Substitutions in a nanobody against a putative phage-associated protein

The target is a putative phage-associated protein from Butyricimonas faecihominis, possibly a single domain of it: MKSEAIALANYFVDLAKRDNKPLRQWGLMKRVYITYGFYLALYDKSILDPTVDRVEAWDKGPVITTVQEQFKYYKGDITGKASIGDETPELTDNSVKAVADMVWKRYTGYTDQQLVDLLHREGTPWSLCYRKGANATIPDLYTKTYYLKIVENLRARKANEQ

The starting nanobody, numbered sequentially along its chain, is: EVQLVESGGGLVQAGGSLRLSCAASGRINSNWDIGWFRQAPGKERTFVARIKLKTGTTYYADSVKGRFTISRDNAKNTVYLQMNSLKPEDTAIYYCAANENKRTYNPEFYWGQGTQVTVSS

Folding the sequences together gives this model.
């Protein structure tokens, strides 16, 4: 099972550069997590590899640990992609790209704090798992269930508009 | 406690090479990263390279990939930054930095005093 977490993070770095938008650690992390959540809901598949990736509830929201490890030293704007050895991981799966593009568009105007607030709301996977200092695991099922409701609501809204 | 002592800075002509050393002491162990940041005048301190002491895995900023190599002495908490193909843009104070690998957004860094690297054209 191959993790797409770093490739997805790099894809968001590309999108930020394309759109001339600043991207910092929190904003990057939350967009990767949200994409992971939608992909679980839409495809019933994870873009993560549980042998290397962990999804944890930290003080400022959900964290995918492999992404945090790669970008944690950026104190300001992220100015480059992450590499593993000599390779710079890139998305090649069109379904993952499509979900990432939707997430980018849907949340393009959100500040880092607004994304944190969104993911902290009552009933979110983070809110159900968070305990101060615990860095508790957020199970895939919690995230999938939450994003299935969002997808169902979006489909229902679109059907009413037709 | 944690102490970091840098050496090896200096003046070098563009295209040249320089090797920085960082001797780390105190409570640093395999659960720590040691690396390098740099700060040009009027700029924020920025990441250059780091190595995980547990695995030897190395990480580099895009601006230095292929030119800089971070390594360590197998028996010591001494970390080296080999800087090749130096450019005037590499001119900065270079700081050795260490952090314990805790699961937190804001790792606490311990810093050396810095060593000046100046690259003339």
């Amino acid at each position: 099972m191959k993790s797409e977490a770093i490739a997805l993070a790099n894809y968001f770095v590309d999108l930020a550069k394309r759109d001339n938008k600043p991207l910092r650690q929190w904003g990057l992390m939350k967009r990767v997590y949200i994409t992971y959540g939608f992909y679980l809901a839409l495809y019933d598949k994870s873009i993560l590899d549980p042998t290397v990736d962990r999804v944890e509830a930290w003080d400022k929201g959900p964290v995918i640990t492999t992404v945090q490890e790669q970008f944690k030293y950026y104190k300001g704007d992220i100015t480059g992609k992450a590499s593993i050895g000599d390779e710079t991981p890139e998305l090649t799966d069109n379904s993952v790209k499509a979900v990432a593009d939707m997430v980018w568009k849907r949340y393009t105007g959100y500040t880092d704090q607004q994304l944190v607030d969104l993911l902290h709301r009552e009933g979110t996977p983070w809110s159900l798992c968070y305990r101060k200092g615990a860095n508790a695991t957020i199970p895939d099922l919690y995230t999938k269930t939450y994003y299935l409701k969002i997808v169902e609501n979006l489909r229902a809204r679109k059907a009413n508009e037709q | 406690e944690v102490q970091l002592v840098e050496s090896g800075g200096g003046l070098v002509q563009a295209g040249g090479s320089l090797r920085l050393s960082c001797a780390a002491s105190g409570r640093i162990n395999s659960n720590w990263d040691i690396g390098w940041f740099r700060q040009a005048p009027g700029k924020e301190r920025t990441f250059v390279a780091r190595i995980k002491l547990k695995t030897g895995t190395t990480y580099y900023a895009d601006s230095v990939k292929g030119r800089f190599t971070i390594s360590r002495d197998n028996a010591k908490n001494t970390v080296y930054l080999q800087m090749n193909s130096l450019k005037p843009e590499d001119t900065a104070i270079y700081y050795c930095a260490a952090n314990e690998n805790k699961r937190t957004y804001n790792p606490e860094f311990y810093w050396g005093q810095g060593t000046q690297v100046t690259v003339s054209s």

All structures and binding effects described here are inferred by computation, and none has been measured.

The first variant carries D33K, which reverses a charge in the binder's CDR1. The model cannot place the starting design reliably on the target, so D33 has no contacts we can assign. Predicted binding is weaker with the lysine. This variant has no dependable placement either, which leaves no structural explanation, and the starting design remains the running best.

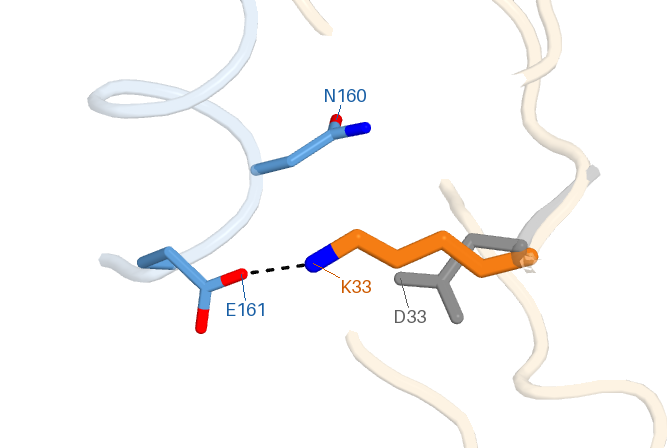
D33K near target N160 and E161, with the old binder laid onto the new pose, the old side chain in gray, the new one in orange and target residues in blue. Throughout, dashed lines are the polar contacts of just the one model drawn; the text follows the consensus of the predictions, so the two can differ.

F109Y adds a hydroxyl to a CDR3 phenylalanine whose partners are likewise unknown. The variant is predicted to bind worse than the starting design. Its position on the target is still uncertain, so we cannot tell what the hydroxyl meets, and the phenylalanine stays.

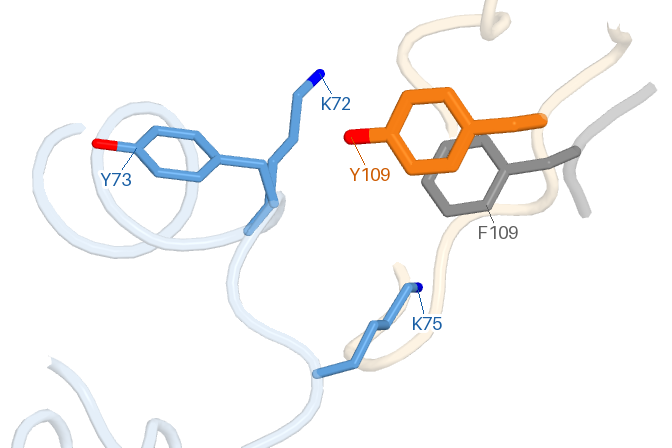
F109Y with target K72, Y73 and K75.

N99D, also in CDR3, turns an asparagine with no assignable contacts into an acid of nearly the same shape. By the model, this variant is more likely to bind, and it becomes the running best. A credible complex now appears, in which D99 forms a salt bridge with target K72 and both hydrogen bonds to and packs against target Y73. Since the size hardly changes, the charge probably helps to settle this design beside the lysine.

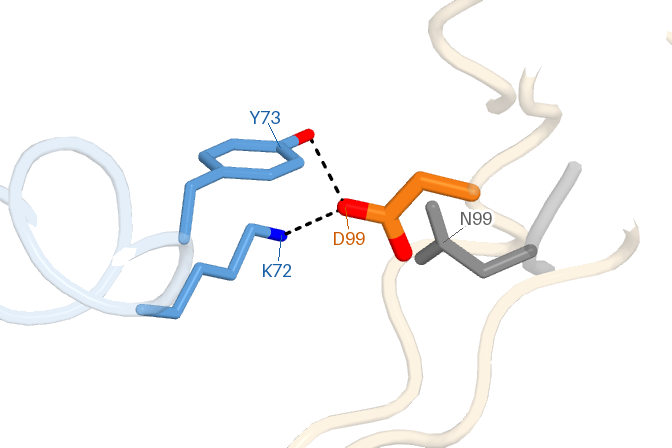
N99D with target K72 and Y73.

R103I replaces a CDR3 arginine that forms a salt bridge with target E56, lies against target W58 and N135, and makes a backbone hydrogen bond to N135. Predicted binding is much weaker, and the arginine is kept. The variant no longer docks convincingly. Arginine can lay its long side chain along a tryptophan while offering a charge to a nearby acid, and the short, branched isoleucine presumably cannot fill that double role.

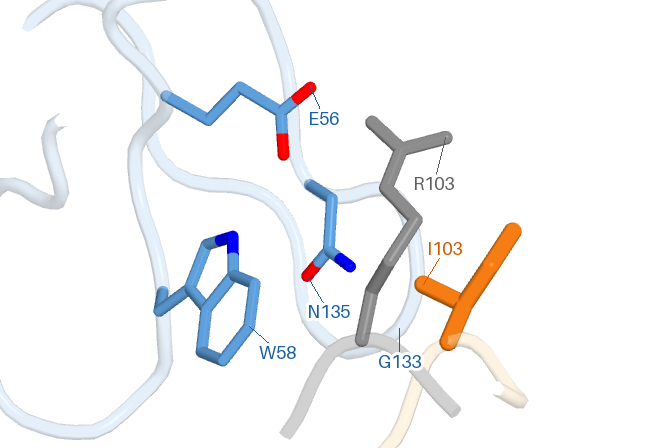
R103I with target E56, W58, G133 and N135.

D99H puts an imidazole ring in place of the binder aspartate that engages target K72 and Y73. The result is inferior to the running best by the score, and its placement becomes unreliable. Histidine is larger and carries no negative charge, so it may fit poorly beside these two residues. D99 stays.

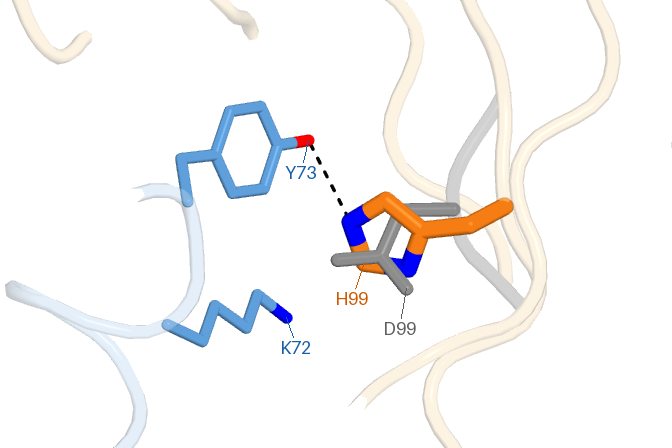
D99H with target K72 and Y73.

The next variant combines R50V in CDR2 with F109E in CDR3. Binder R50 hydrogen bonds to the backbone of target E69 and packs against target Y73, while F109 rests on target Y73 and K75. The pair is expected to make a much weaker binder and is not carried forward. No clear binding mode survives. Both substitutions remove a large side chain from around Y73, a plausible cause, but their separate shares cannot be told apart.

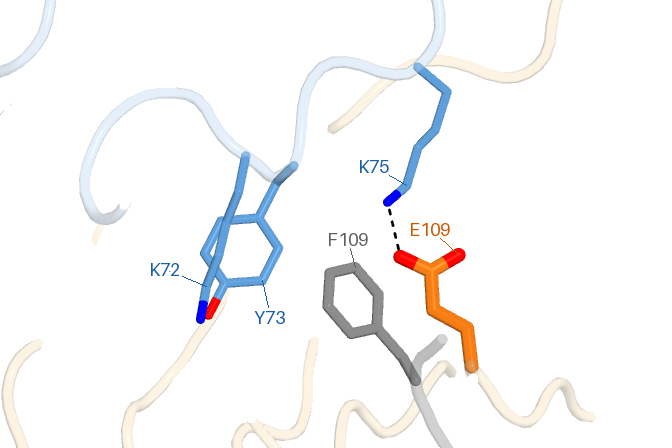
F109E with target K72, Y73 and K75.

R50I and Y59T come together in CDR2. They replace the same arginine, with its contacts to target E69 and Y73, and a tyrosine that leans on target Q70. This variant is less likely to bind, by the model, and the running best is unchanged. The complex is too uncertain to read. Both new side chains are short and branched and may fail to reach the target, though either substitution could be responsible.

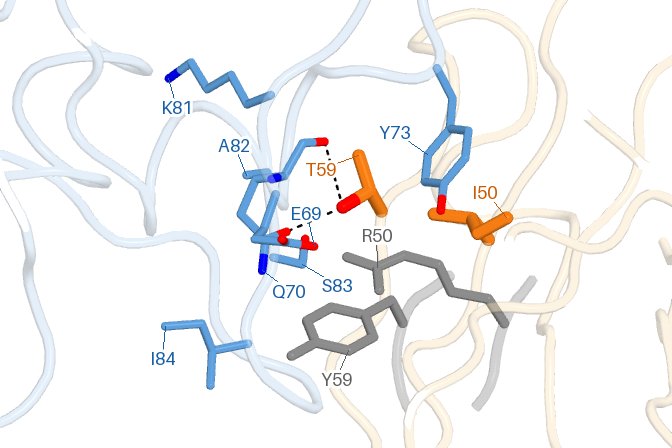
R50I and Y59T with target E69, Q70, Y73, K81, A82, S83 and I84.

D99F exchanges the binder aspartate beside target K72 and Y73 for a large nonpolar ring. The variant is predicted to bind far worse, with no trustworthy placement, and is set aside. Phenylalanine can make neither the salt bridge nor the side-chain hydrogen bond. Taken with the histidine, it suggests that position 99 suits a small polar group better than a ring.

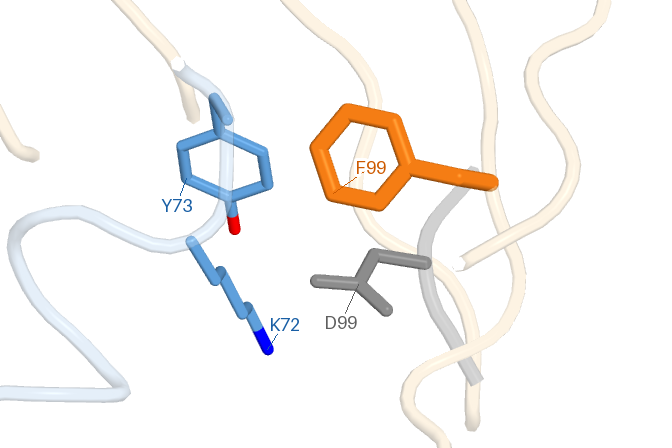
D99F with target K72 and Y73.

R50L is paired with Y105L, taking the binder's arginine away from target E69 and Y73 and changing a well-connected CDR3 tyrosine. Y105 packs against target W26, W58, K60 and V63, and hydrogen bonds to target K30 and the backbone of P62. Predicted binding is far weaker, so neither substitution is kept. The model cannot settle on a complex. Leucine offers no polar group at either site, which may matter, but we cannot apportion the loss. All three variants that give R50 an aliphatic replacement fall behind, each with a second substitution alongside.

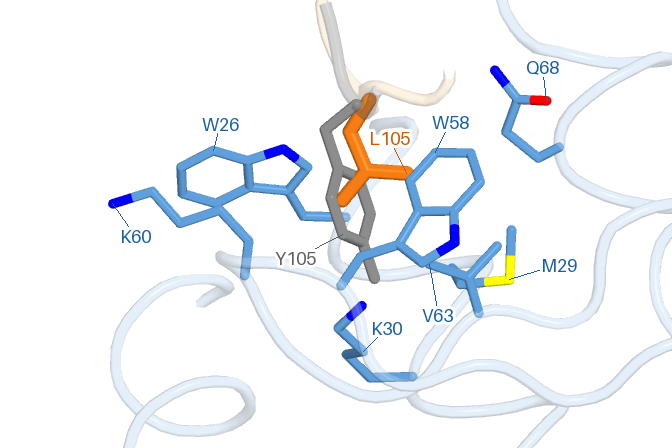
Y105L with target W26, M29, K30, W58, K60, V63 and Q68.

P107V replaces a CDR3 proline that packs against target K72 and makes a backbone hydrogen bond to target K75. Predicted binding is stronger, and this variant, which retains D99, becomes the running best. Valine keeps the K72 packing but loses the hydrogen bond, and binder K65 loses one to target T88. Meanwhile binder D33 gains a salt bridge with target K72, at the price of sitting near target E69, and binder R50 gains a salt bridge with E69. The benefit seems indirect: releasing the proline's backbone constraint may let the binder seat these charges better.

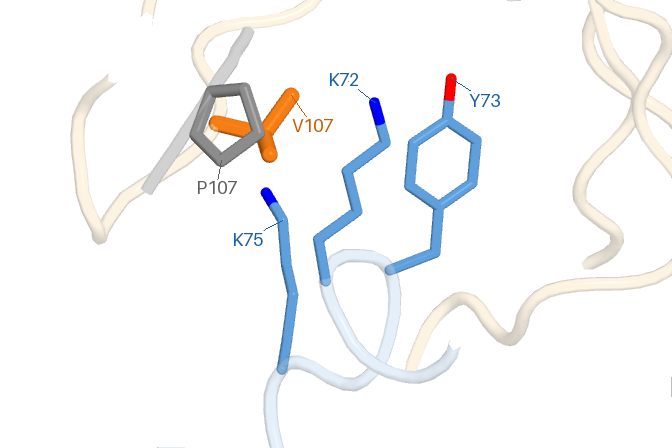
P107V with target K72, Y73 and K75.

D99S and Y105D are made together in CDR3. Going in, D99 has its salt bridge to target K72 and its contacts with Y73. Y105 touches target W26, M29, W58, K60, G61 and V63, with hydrogen bonds to K30 and the P62 backbone. The variant is expected to be a stronger binder, and both substitutions join V107 in the running best.

S99 gives up the salt bridge but keeps the hydrogen bond and packing with target Y73. D105 still touches target W26, W58 and K60, makes a backbone hydrogen bond to W26, and hydrogen bonds to the backbone of target D59 and K60, despite lying near the like charge of D59. Binder D33 adds packing and a backbone hydrogen bond to target Y73, and framework F47 now reaches target Y74. Perhaps the charge at 99 is dispensable once D33 pairs with K72, and the aspartate at 105 suits the exposed backbone of the target loop. Neither substitution can be credited alone.

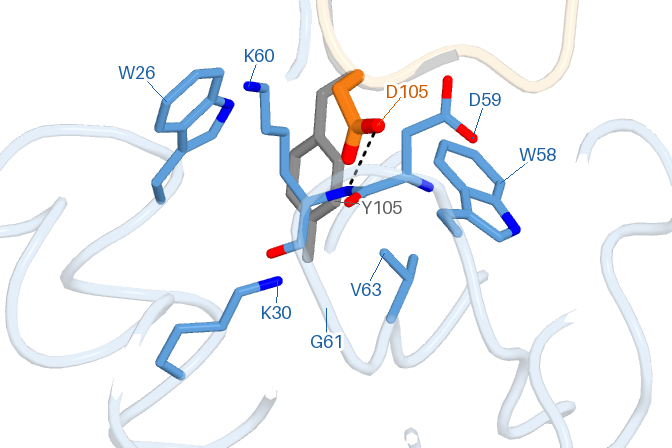
Y105D with target W26, K30, W58, D59, K60, G61 and V63.

F109I puts a branched aliphatic side chain where the binder's phenylalanine lies against target Y73 and K75. Predicted binding is essentially unchanged, and the running best keeps F109. Isoleucine packs against the same two residues, with modest rearrangements elsewhere: binder V107 picks up target Y73, for example, as F47 loses it. Hydrophobic bulk seems to be enough here, with no need for a ring.

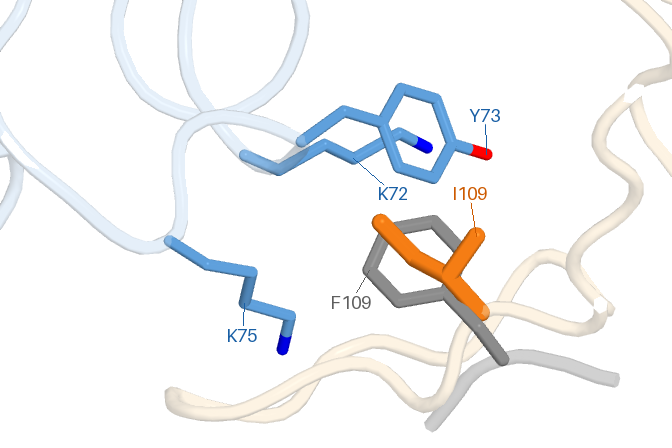
F109I with target K72, Y73 and K75.

D33Y changes the CDR1 aspartate that forms a salt bridge with target K72, contacts target Y73 through packing and a backbone hydrogen bond, and sits near the like charge of target E69. By the score, the variant is far inferior, and D33 stays. The tyrosine hydrogen bonds to E69 and packs against K72 and Y73, but the salt bridge is gone, and binder R50 loses its own salt bridge with E69 and its packing on K72. Relieving one repulsion apparently does not pay for disturbing this network of charges. The earlier lysine result also fits a preference for an acid here, though it comes without a reliable structure.

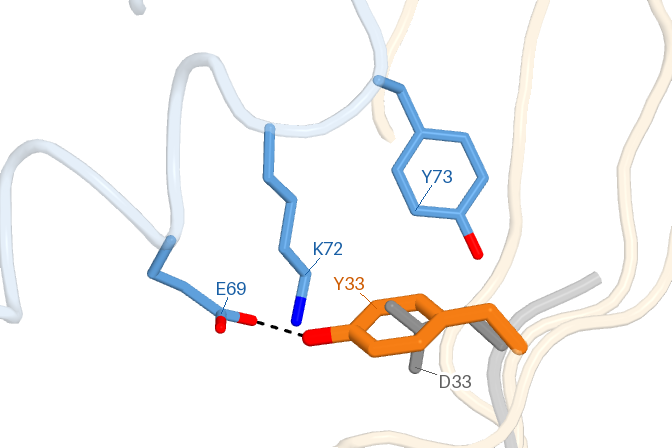
D33Y with target E69, K72 and Y73.

Y59S shortens a CDR2 tyrosine that, in the running best, hydrogen bonds to target E69 and packs against target Q70. The model makes this variant much less likely to bind, and it is dropped. Serine has no consistent contact with the target, and binder R50 again loses its salt bridge with E69. The tyrosine probably supplies the reach that carries a hydroxyl to E69 and helps hold that glutamate for R50. Threonine, tried earlier alongside R50I, lacks that reach too.

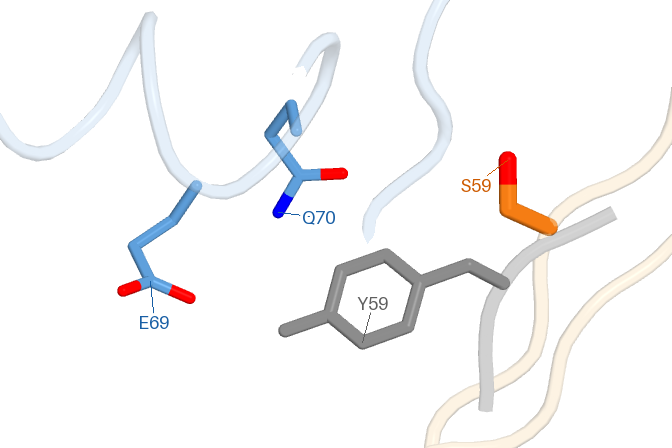
Y59S with target E69 and Q70.

F109G removes the binder side chain that covers target Y73 and K75. The variant is predicted to bind much worse, so F109 is retained. Glycine only grazes the target stretch from K72 to K75, and the nanobody shifts. Binder D33 and F47 lose their packing on Y73, while framework E44, T46 and F47 make new contacts with target K81 and S83. Given that isoleucine is tolerated, the likely problem is the loss of the bulk that seats the binder against Y73.

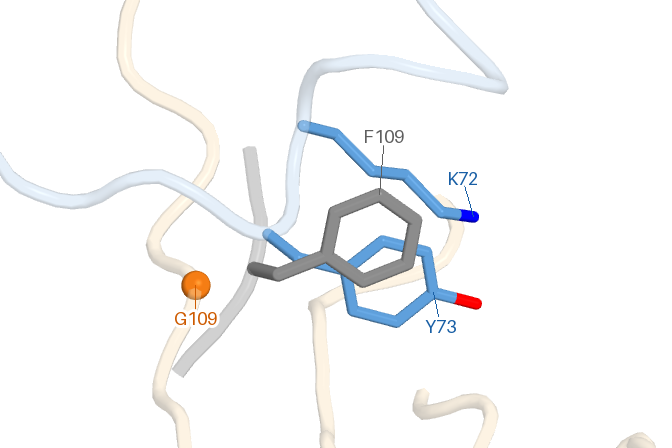
F109G with target K72 and Y73, with the old binder laid onto the new pose.

The best design overall carries N99S, Y105D and P107V relative to the start. It is predicted to bind far better than the starting nanobody, although the model is only moderately confident of its interface.

Its sequence is: EVQLVESGGGLVQAGGSLRLSCAASGRINSNWDIGWFRQAPGKERTFVARIKLKTGTTYYADSVKGRFTISRDNAKNTVYLQMNSLKPEDTAIYYCAASENKRTDNVEFYWGQGTQVTVSS

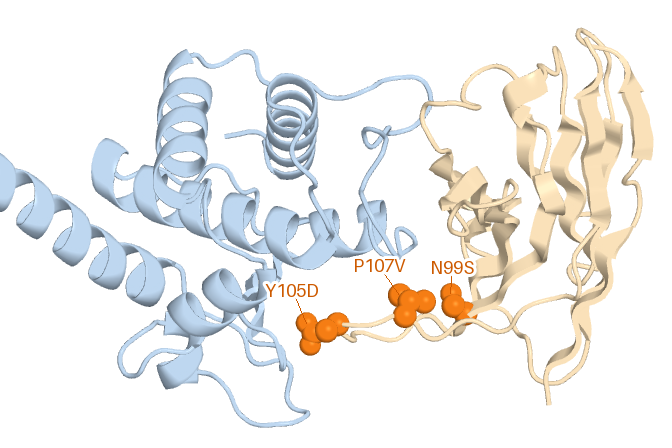
The whole final complex, with the target in pale blue, the binder in pale orange and the side chains that differ from the start as orange spheres.

The predictions favor a binder that surrounds target Y73 and matches the charges of neighboring E69 and K72. At binder position 109 that means a substantial hydrophobic side chain, phenylalanine or isoleucine, with framework F37, F47 and W111 adding modelled packing along target Y73 to K75. Position 99 wants a small polar side chain, aspartate or serine, that can hydrogen bond to Y73. The model also prefers an acid at 33 for K72, a tyrosine at 59 for E69 and Q70, and valine over proline at 107. Arginine at 50 appears to suit E69, though it is never changed alone.

At the second patch, around target W58, the predictions favor arginine at binder position 103 to pair with target E56. They accept aspartate at 105 against the backbone of target D59 and K60, at least together with S99. What they disfavor is a ring at 99, lysine or tyrosine at 33, isoleucine at 103, a short side chain at 59 and glycine at 109. With less certainty, they also argue against aliphatic residues at 50 and against tyrosine or glutamate at 109.